Researcher: The target is a GntR-family transcriptional regulator from the Terrabacteria group, possibly just one domain of it. The site spans helices and adjoining loops, and the binder is a 63-residue minibinder.

Target sequence: MIQISYKDSRPIHEQVEDGIRRLVVSGALVPGEQLPSVRELASTLAINPNTIARAYRELEMQGYVCKVAGKGSFVSEGVPDDHQRITDLRSAFDEIATELLYLGIDLAALKKQLDKLACAMGGEGQND

Starting binder: SREELRRKARELERRINAFPEDKLPNARRVLRFLKRNFDRMSSTLIQIPLHFLEMEIRKEEAQ

The predicted pose of the binder on its target:
Amino acid sequence: MIQISYKDSRPIHEQVEDGIRRLVVSGALVPGEQLPSVRELASTLAINPNTIARAYRELEMQGYVCKVAGKGSFVSEGVPDDHQRITDLRSAFDEIATELLYLGIDLAALKKQLDKLACAMGGEGQND
Amino acid sequence: SREELRRKARELERRINAFPEDKLPNARRVLRFLKRNFDRMSSTLIQIPLHFLEMEIRKEEAQ
């Protein structure tokens, strides 16, 4: 039996950045929630604080996180403004969707899938 | 190790479940994410939601 475990060879700051972004995008962290301080997270992960600070700054530039002076870092209230990531994701989505349509998935089923995903991401206050 | 992190996640889940269901809503969302995604996350990534869980539990215990 082959045991498979997940490995991630990306630079550590990219892993931290991605980990927090996934929590935000999934709705596990909601707008306005406070992130741990750079020092606290660096201690938890046993990583240089400058590496965590870099990840937080990148998330802030991408619109996922905001700093509030004297209070720390928080999940942003707004829609992230990362045009390059959106462009890359749209291209990948188009390729996947095109192949699904070629393989015969019903268009209505694909639309329903998107509605389902949109509903799952709405969280509290979403009327449906 | 991943086995240690899995044990830690189970410990934190037990601590969260000792509170009434209307307590720790933020921790419960993060716990659901972690349980669903654990096997697809690196050890570095797993430690991030674990830290959030500990933070939320500590805040509630201080009240």
């Amino acid at each position: 039996m082959i045991q498979i475990s997940y490995k991630d060879s990306r630079p550590i700051h990219e892993q931290v950045e991605d980990g927090i972004r996934r929590l935000v995008v999934s709705g596990a962290l909601v707008p306005g929630e406070q992130l741990p301080s750079v020092r606290e997270l660096a201690s938890t992960l046993a990583i240089n604080p400058n590496t965590i600070a870099r990840a937080y700054r990148e998330l802030e530039m991408q619109g996922y996180v905001c700093k509030v002076a004297g209070k720390g870092s928080f999940v942003s209230e707004g829609v992230p403004d990362d045009h390059q990531r959106i462009t890359d994701l749209r291209s990948a989505f188009d390729e996947i969707a095109t192949e699904l349509l070629y393989l015969g998935i019903d268009l209505a089923a694909l639309k329903k899938q998107l509605d389902k995903l949109a509903c799952a991401m709405g969280g509290e206050g979403q009327n449906d | 190790s991943r086995e240690e992190l899995r044990r830690k996640a189970r410990e934190l889940e037990r601590r969260i479940n000792a509170f009434p269901e209307d307590k720790l809503p933020n921790a419960r969302r993060v716990l659901r994410f972690l349980k669903r995604n654990f096997d697809r996350m690196s050890s570095t990534l797993i430690q991030i939601p674990l830290h959030f869980l500990e933070m939320e539990i500590r805040k509630e215990e201080a009240q």

How do they meet?

Modeller: The binder's third helix lies against target V16, L23, L29, P36, L41 and L45, while its second helix reaches target A28 and E33. All structures and outcomes here are predictions, not measurements. Each round is compared with the baseline, the best design so far.

Researcher: What does R29Q/P49G do?

Modeller: It is predicted to impair binding severely, and no reliable pose emerges. Binder R29 forms a salt bridge with target E33 and a hydrogen bond to the target's A28 backbone. Glutamine lacks the charge, while glycine may loosen the third helix, so either could be responsible.

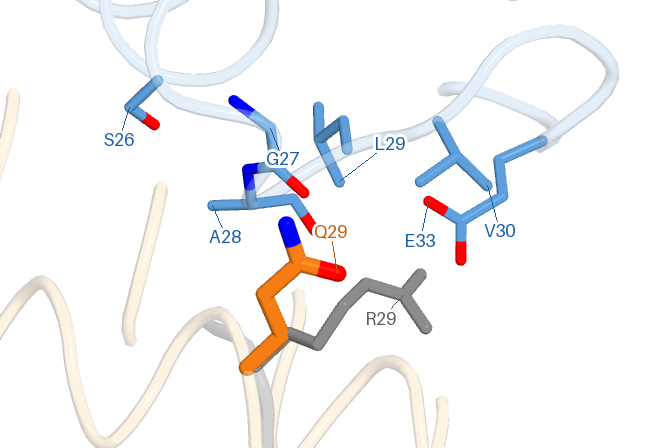
R29Q overlaid on the earlier pose near target A28, V30 and E33, with the old side chain gray, the new one orange and target residues blue. The close-ups each come from a single predicted structure, whose polar contacts are dashed; some don't hold up in repeat predictions, and the text doesn't count them.

Researcher: And I48V/F52Y?

Modeller: The pair scores far below the baseline, with no trustworthy placement. Binder I48 rests on target V16 and L45, and binder F52 on target L23, L29, L35 and P36. A shorter chain and an added hydroxyl could each disturb this hydrophobic packing.

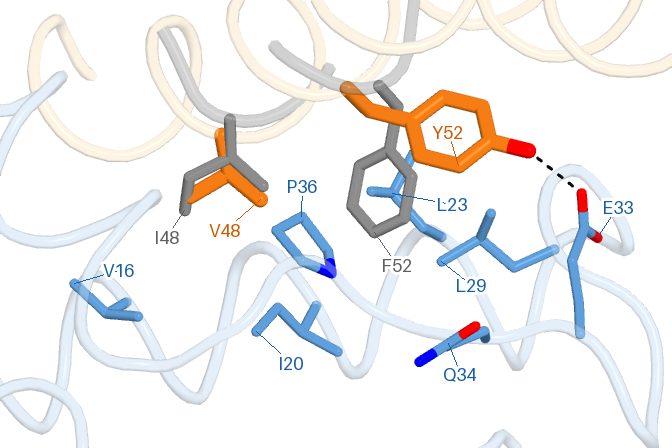
I48V/F52Y with target V16, L23, L29 and P36.

Researcher: How about N26Q/F52A?

Modeller: The predicted effect is strongly negative, and the pose is again uncertain. Alanine removes the ring covering that hydrophobic patch, while glutamine lengthens a side chain that hydrogen-bonds to target E33.

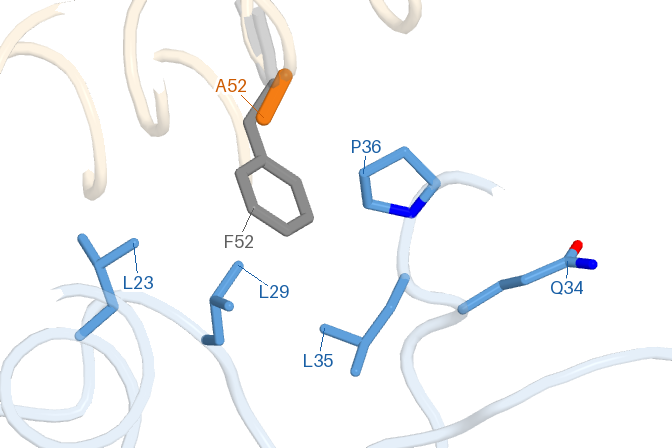
F52A overlaid on the earlier pose beside target L23, L29 and P36.

Researcher: What happens with S42Y/M55H?

Modeller: That variant is much less likely to bind, by the model, which cannot place it confidently. Tyrosine may be too bulky where the binder's loop serine hydrogen-bonds to target Q15, and histidine may suit target P36 less than flexible methionine does.

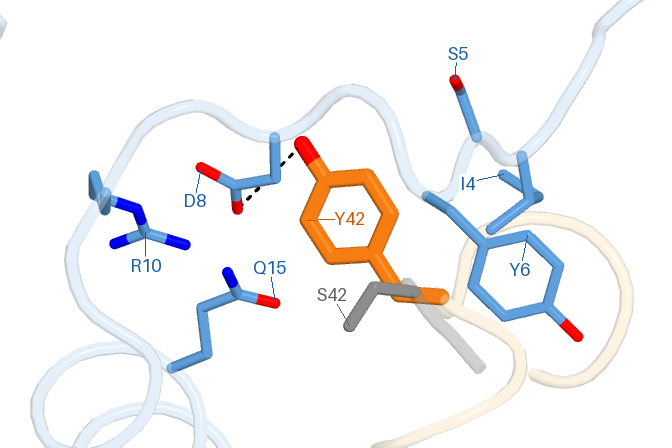
S42Y near target Y6 and Q15.

Researcher: And N26S/F33Y?

Modeller: It scores above the baseline and replaces it. Serine gives up the hydrogen bond to target E33, while tyrosine keeps the ring's contacts with target R22, L23, S26 and A28. Binder E56 also no longer sits close to target E33, which may relieve repulsion.

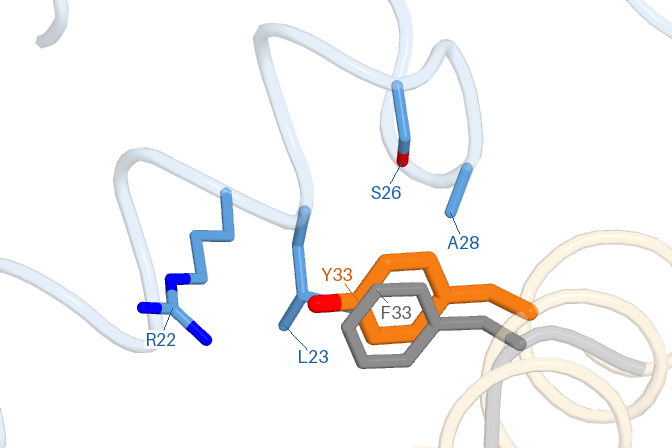
F33Y with target R22, L23, S26 and A28.

Researcher: What about P49S/F52T?

Modeller: The predicted effect is negative. Binder position 49 grazes target L23 either way, but threonine only brushes the patch that phenylalanine covers. New contacts from binder L45 to target G19 and L23 apparently cannot compensate.

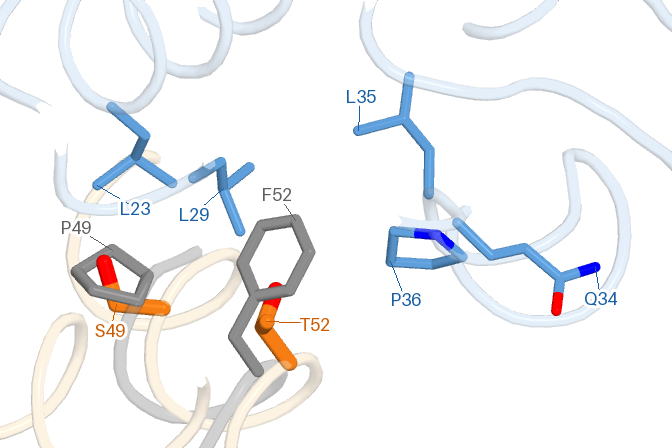
P49S/F52T beside target L23, L29 and P36.

Researcher: How does R2W/R36N fare?

Modeller: It scores about level, so the baseline stays. Tryptophan settles against target S5, and asparagine drops a faint contact with target D128. Both positions look peripheral.

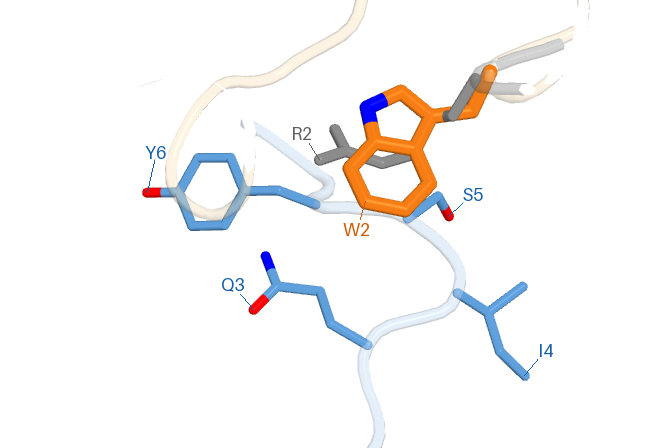
R2W near target S5 and Y6.

Researcher: And R29N/D39P?

Modeller: The design becomes less likely to bind, by the model. Asparagine still touches target A28 but loses the backbone hydrogen bond and the salt bridge to target E33, plausibly for want of length and charge. Proline removes only a marginal contact with target Y6, though it could also strain the second helix.

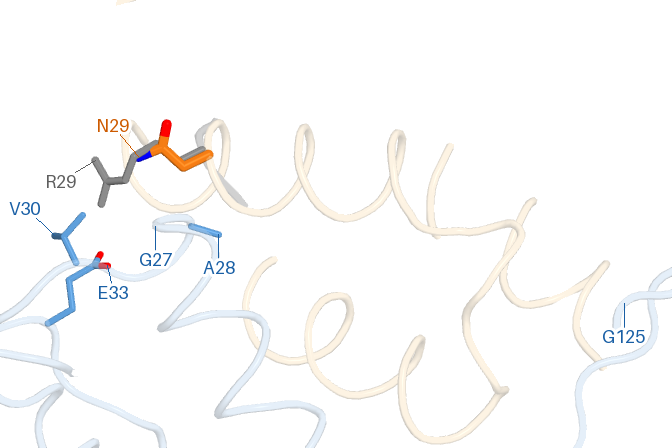
R29N with target A28, V30 and E33.

Researcher: What does Y33F/R36E do?

Modeller: The predicted effect is neutral, and the baseline keeps its tyrosine. Phenylalanine meets the same target residues, and glutamate makes no lasting contact. The hydroxyl seems dispensable, hinting that serine contributed to the earlier gain, although no variant isolates it.

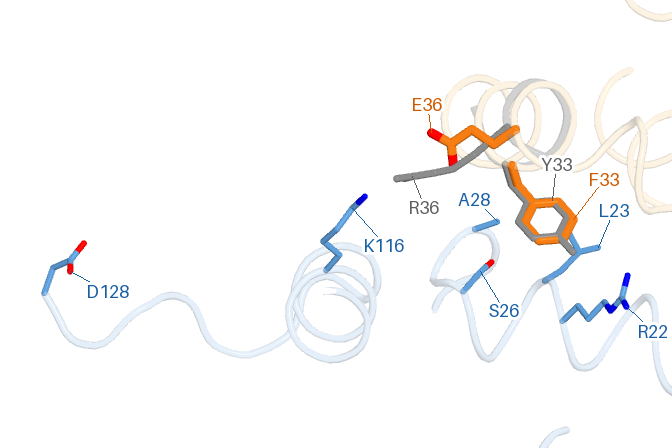
Y33F/R36E with target R22, L23, A28 and D128.

Researcher: How about H51F/F52H?

Modeller: It is about as likely to bind, by the model, and is not kept. Binder position 51 loses its hydrogen bond to target T44 and its contact with target L41. Histidine at binder 52 retains only target L29, which binder V30 now touches too. The contacts don't explain why these losses are tolerated.

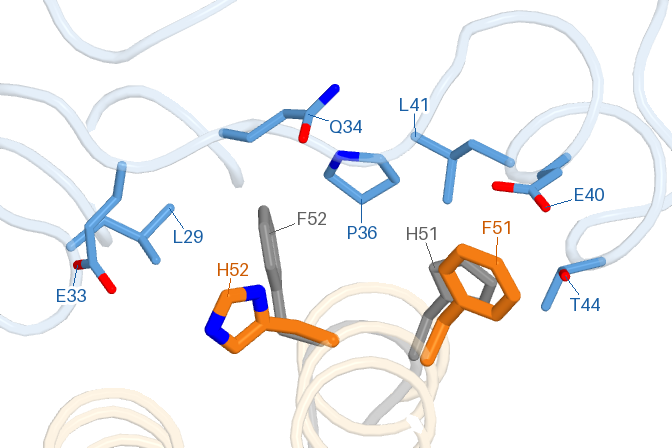
H51F/F52H beside target L29, P36, E40 and T44.

Researcher: And L45P/H51L?

Modeller: This pair is predicted to improve binding and becomes the baseline. Leucine lies against target P36, E40 and L41 without the hydrogen bond to target T44, while proline only skims target Q15 and G19. Binder I48 gains target I20 and L41, and binder T44 gains target L45, though binder F52 loses most of its partners. The third helix may simply seat better.

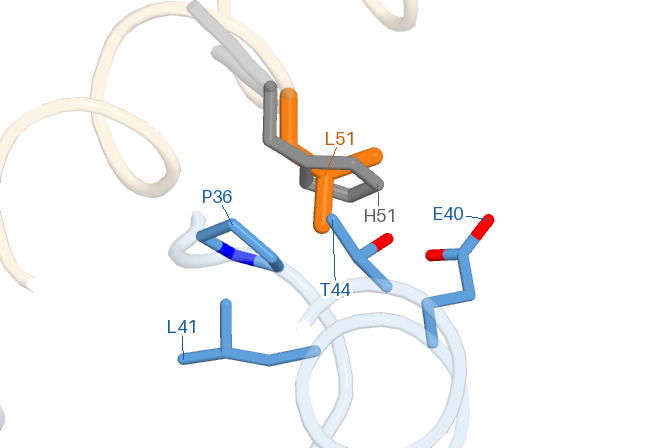
H51L with target P36, E40, L41 and T44.

Researcher: What comes of Y33R/T44N?

Modeller: It scores far below the baseline, without a dependable pose. Arginine replaces a ring lying on target L23, S26 and A28, and brings positive charge near target R22. Asparagine lacks the threonine methyl that may pack on target L45. Either change could be costly.

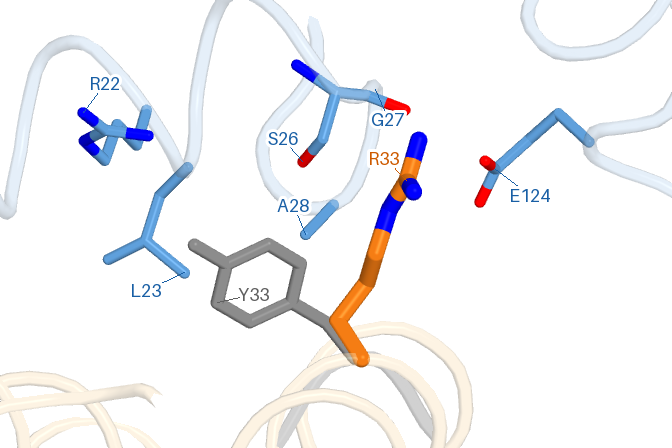
Y33R overlaid on the earlier pose near target R22, L23 and A28.

Researcher: And P45L/I48V?

Modeller: The predicted effect is negative. Leucine regains target Q15, but valine keeps only target L41, losing V16 and I20. Binder S42 takes over the hydrogen bond to target Q15 from binder T44. Valine probably underfills the site, although the reversion may also matter.

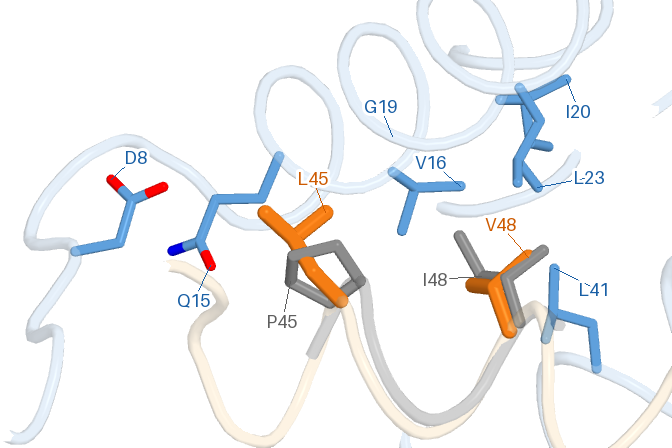
P45L/I48V with target Q15, V16, I20 and L41.

Researcher: What about I48K/L51V?

Modeller: Binding is predicted to be greatly impaired, with no convincing pose. Lysine would put a charge among target V16, I20 and L41, and valine has less reach toward target P36 and L41.

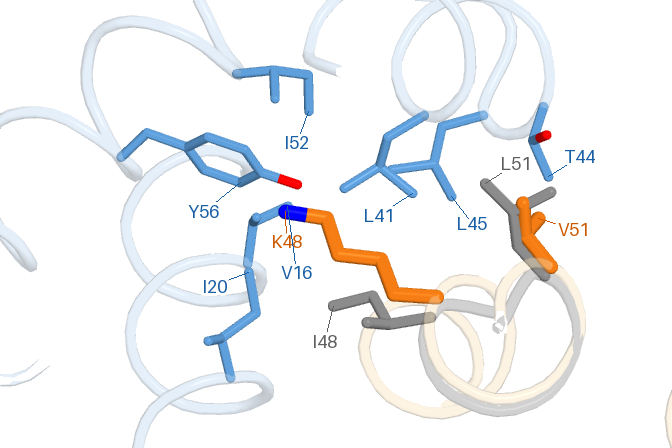
I48K/L51V overlaid on the earlier pose near target V16, I20 and L41.

Researcher: How does Q47D/I48L fare?

Modeller: It scores far below the baseline, and the pose shifts. Aspartate touches target I2 instead of target L45. Leucine keeps target V16 but trades I20 and L41 for G19, while binder T44 loses target Q15 and L45. Isoleucine's shape may matter beyond its hydrophobicity, though the new charge could also drive the shift.

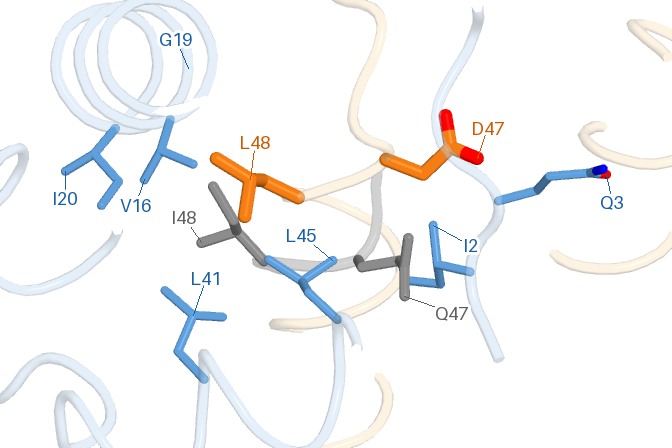
Q47D/I48L with target I2, V16, G19 and L45.

Researcher: And T44I/P45E?

Modeller: The design is more likely to bind, by the model, and becomes the baseline. Isoleucine packs on target I12 as well as Q15 and L45, while binder S42 supplies the hydrogen bond to target Q15. Glutamate forms salt bridges with target R10 and R22, which plausibly outweigh repulsion from nearby target D18. Both mutations may contribute.

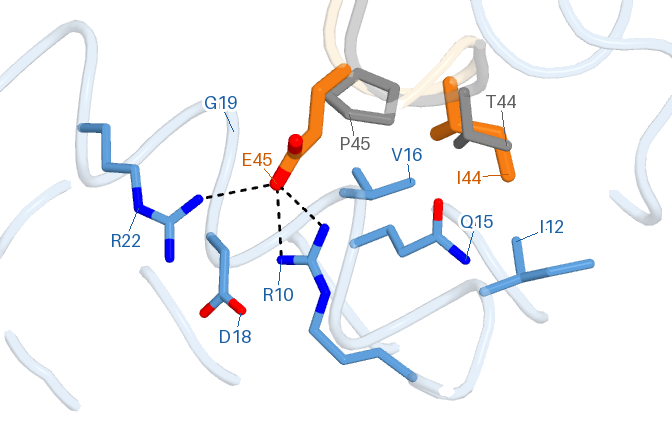
T44I/P45E with target R10, I12, Q15, D18 and R22.

Researcher: What does E45Q/P49S do?

Modeller: Its predicted effect is negative. Glutamine hydrogen-bonds to target D18 and touches G19 but forfeits both salt bridges, suggesting that the charge is useful. Serine also loosens the contact with target L23.

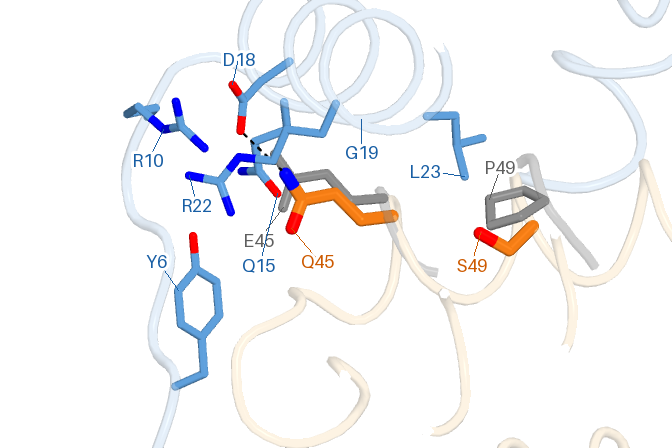
E45Q/P49S near target R10, D18, R22 and L23.

Researcher: And E45F/L50I?

Modeller: It scores below the baseline. Phenylalanine spreads over target Q15, D18, G19 and R22, but the salt bridges go, as does binder S42's hydrogen bond to target Q15. Binder position 50 has no stable target contact either way, so the lost charge pairing is the likelier cause.

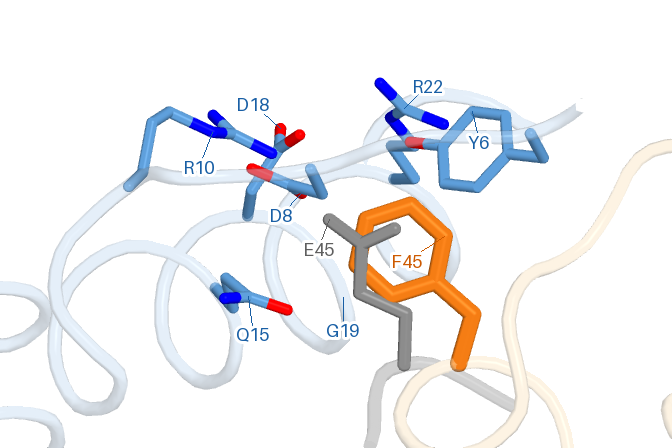
E45F with target R10, Q15, D18 and R22.

Researcher: Which design is best overall?

Modeller: The one carrying N26S/F33Y/T44I/L45E/H51L. It scores far above the start and has a confidently predicted interface, in which binder S26 hydrogen-bonds to target E33 and binder R58 pairs with target E40.

Final binder: SREELRRKARELERRINAFPEDKLPSARRVLRYLKRNFDRMSSIEIQIPLLFLEMEIRKEEAQ

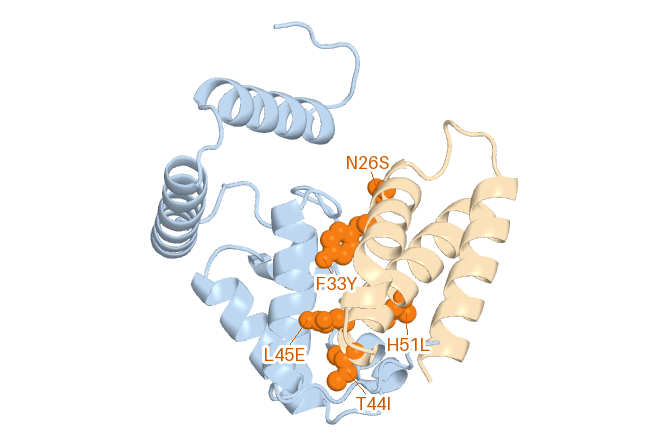
The final complex, with the target pale blue, the binder pale orange and side chains that differ from the start as orange spheres.

Researcher: What does this target want from a binder?

Modeller: The predictions favor a hydrophobic face on the third helix: binder I48 against target V16, I20 and L41, flanked by binder I44 and L51. They favor rings at binder 33, over target L23 and A28, and at binder 52, beside target L29. Around that core they favor complementary charges, with binder R29 facing target E33 and binder E45 between target R10 and R22, plus a small serine at binder 42 for target Q15.

Since mutations come in pairs, individual preferences remain inferences. The predictions argue against shortening, reshaping or charging binder I48, putting small residues at binder 52, replacing the ring at binder 33 with arginine, or neutralizing binder R29 or E45.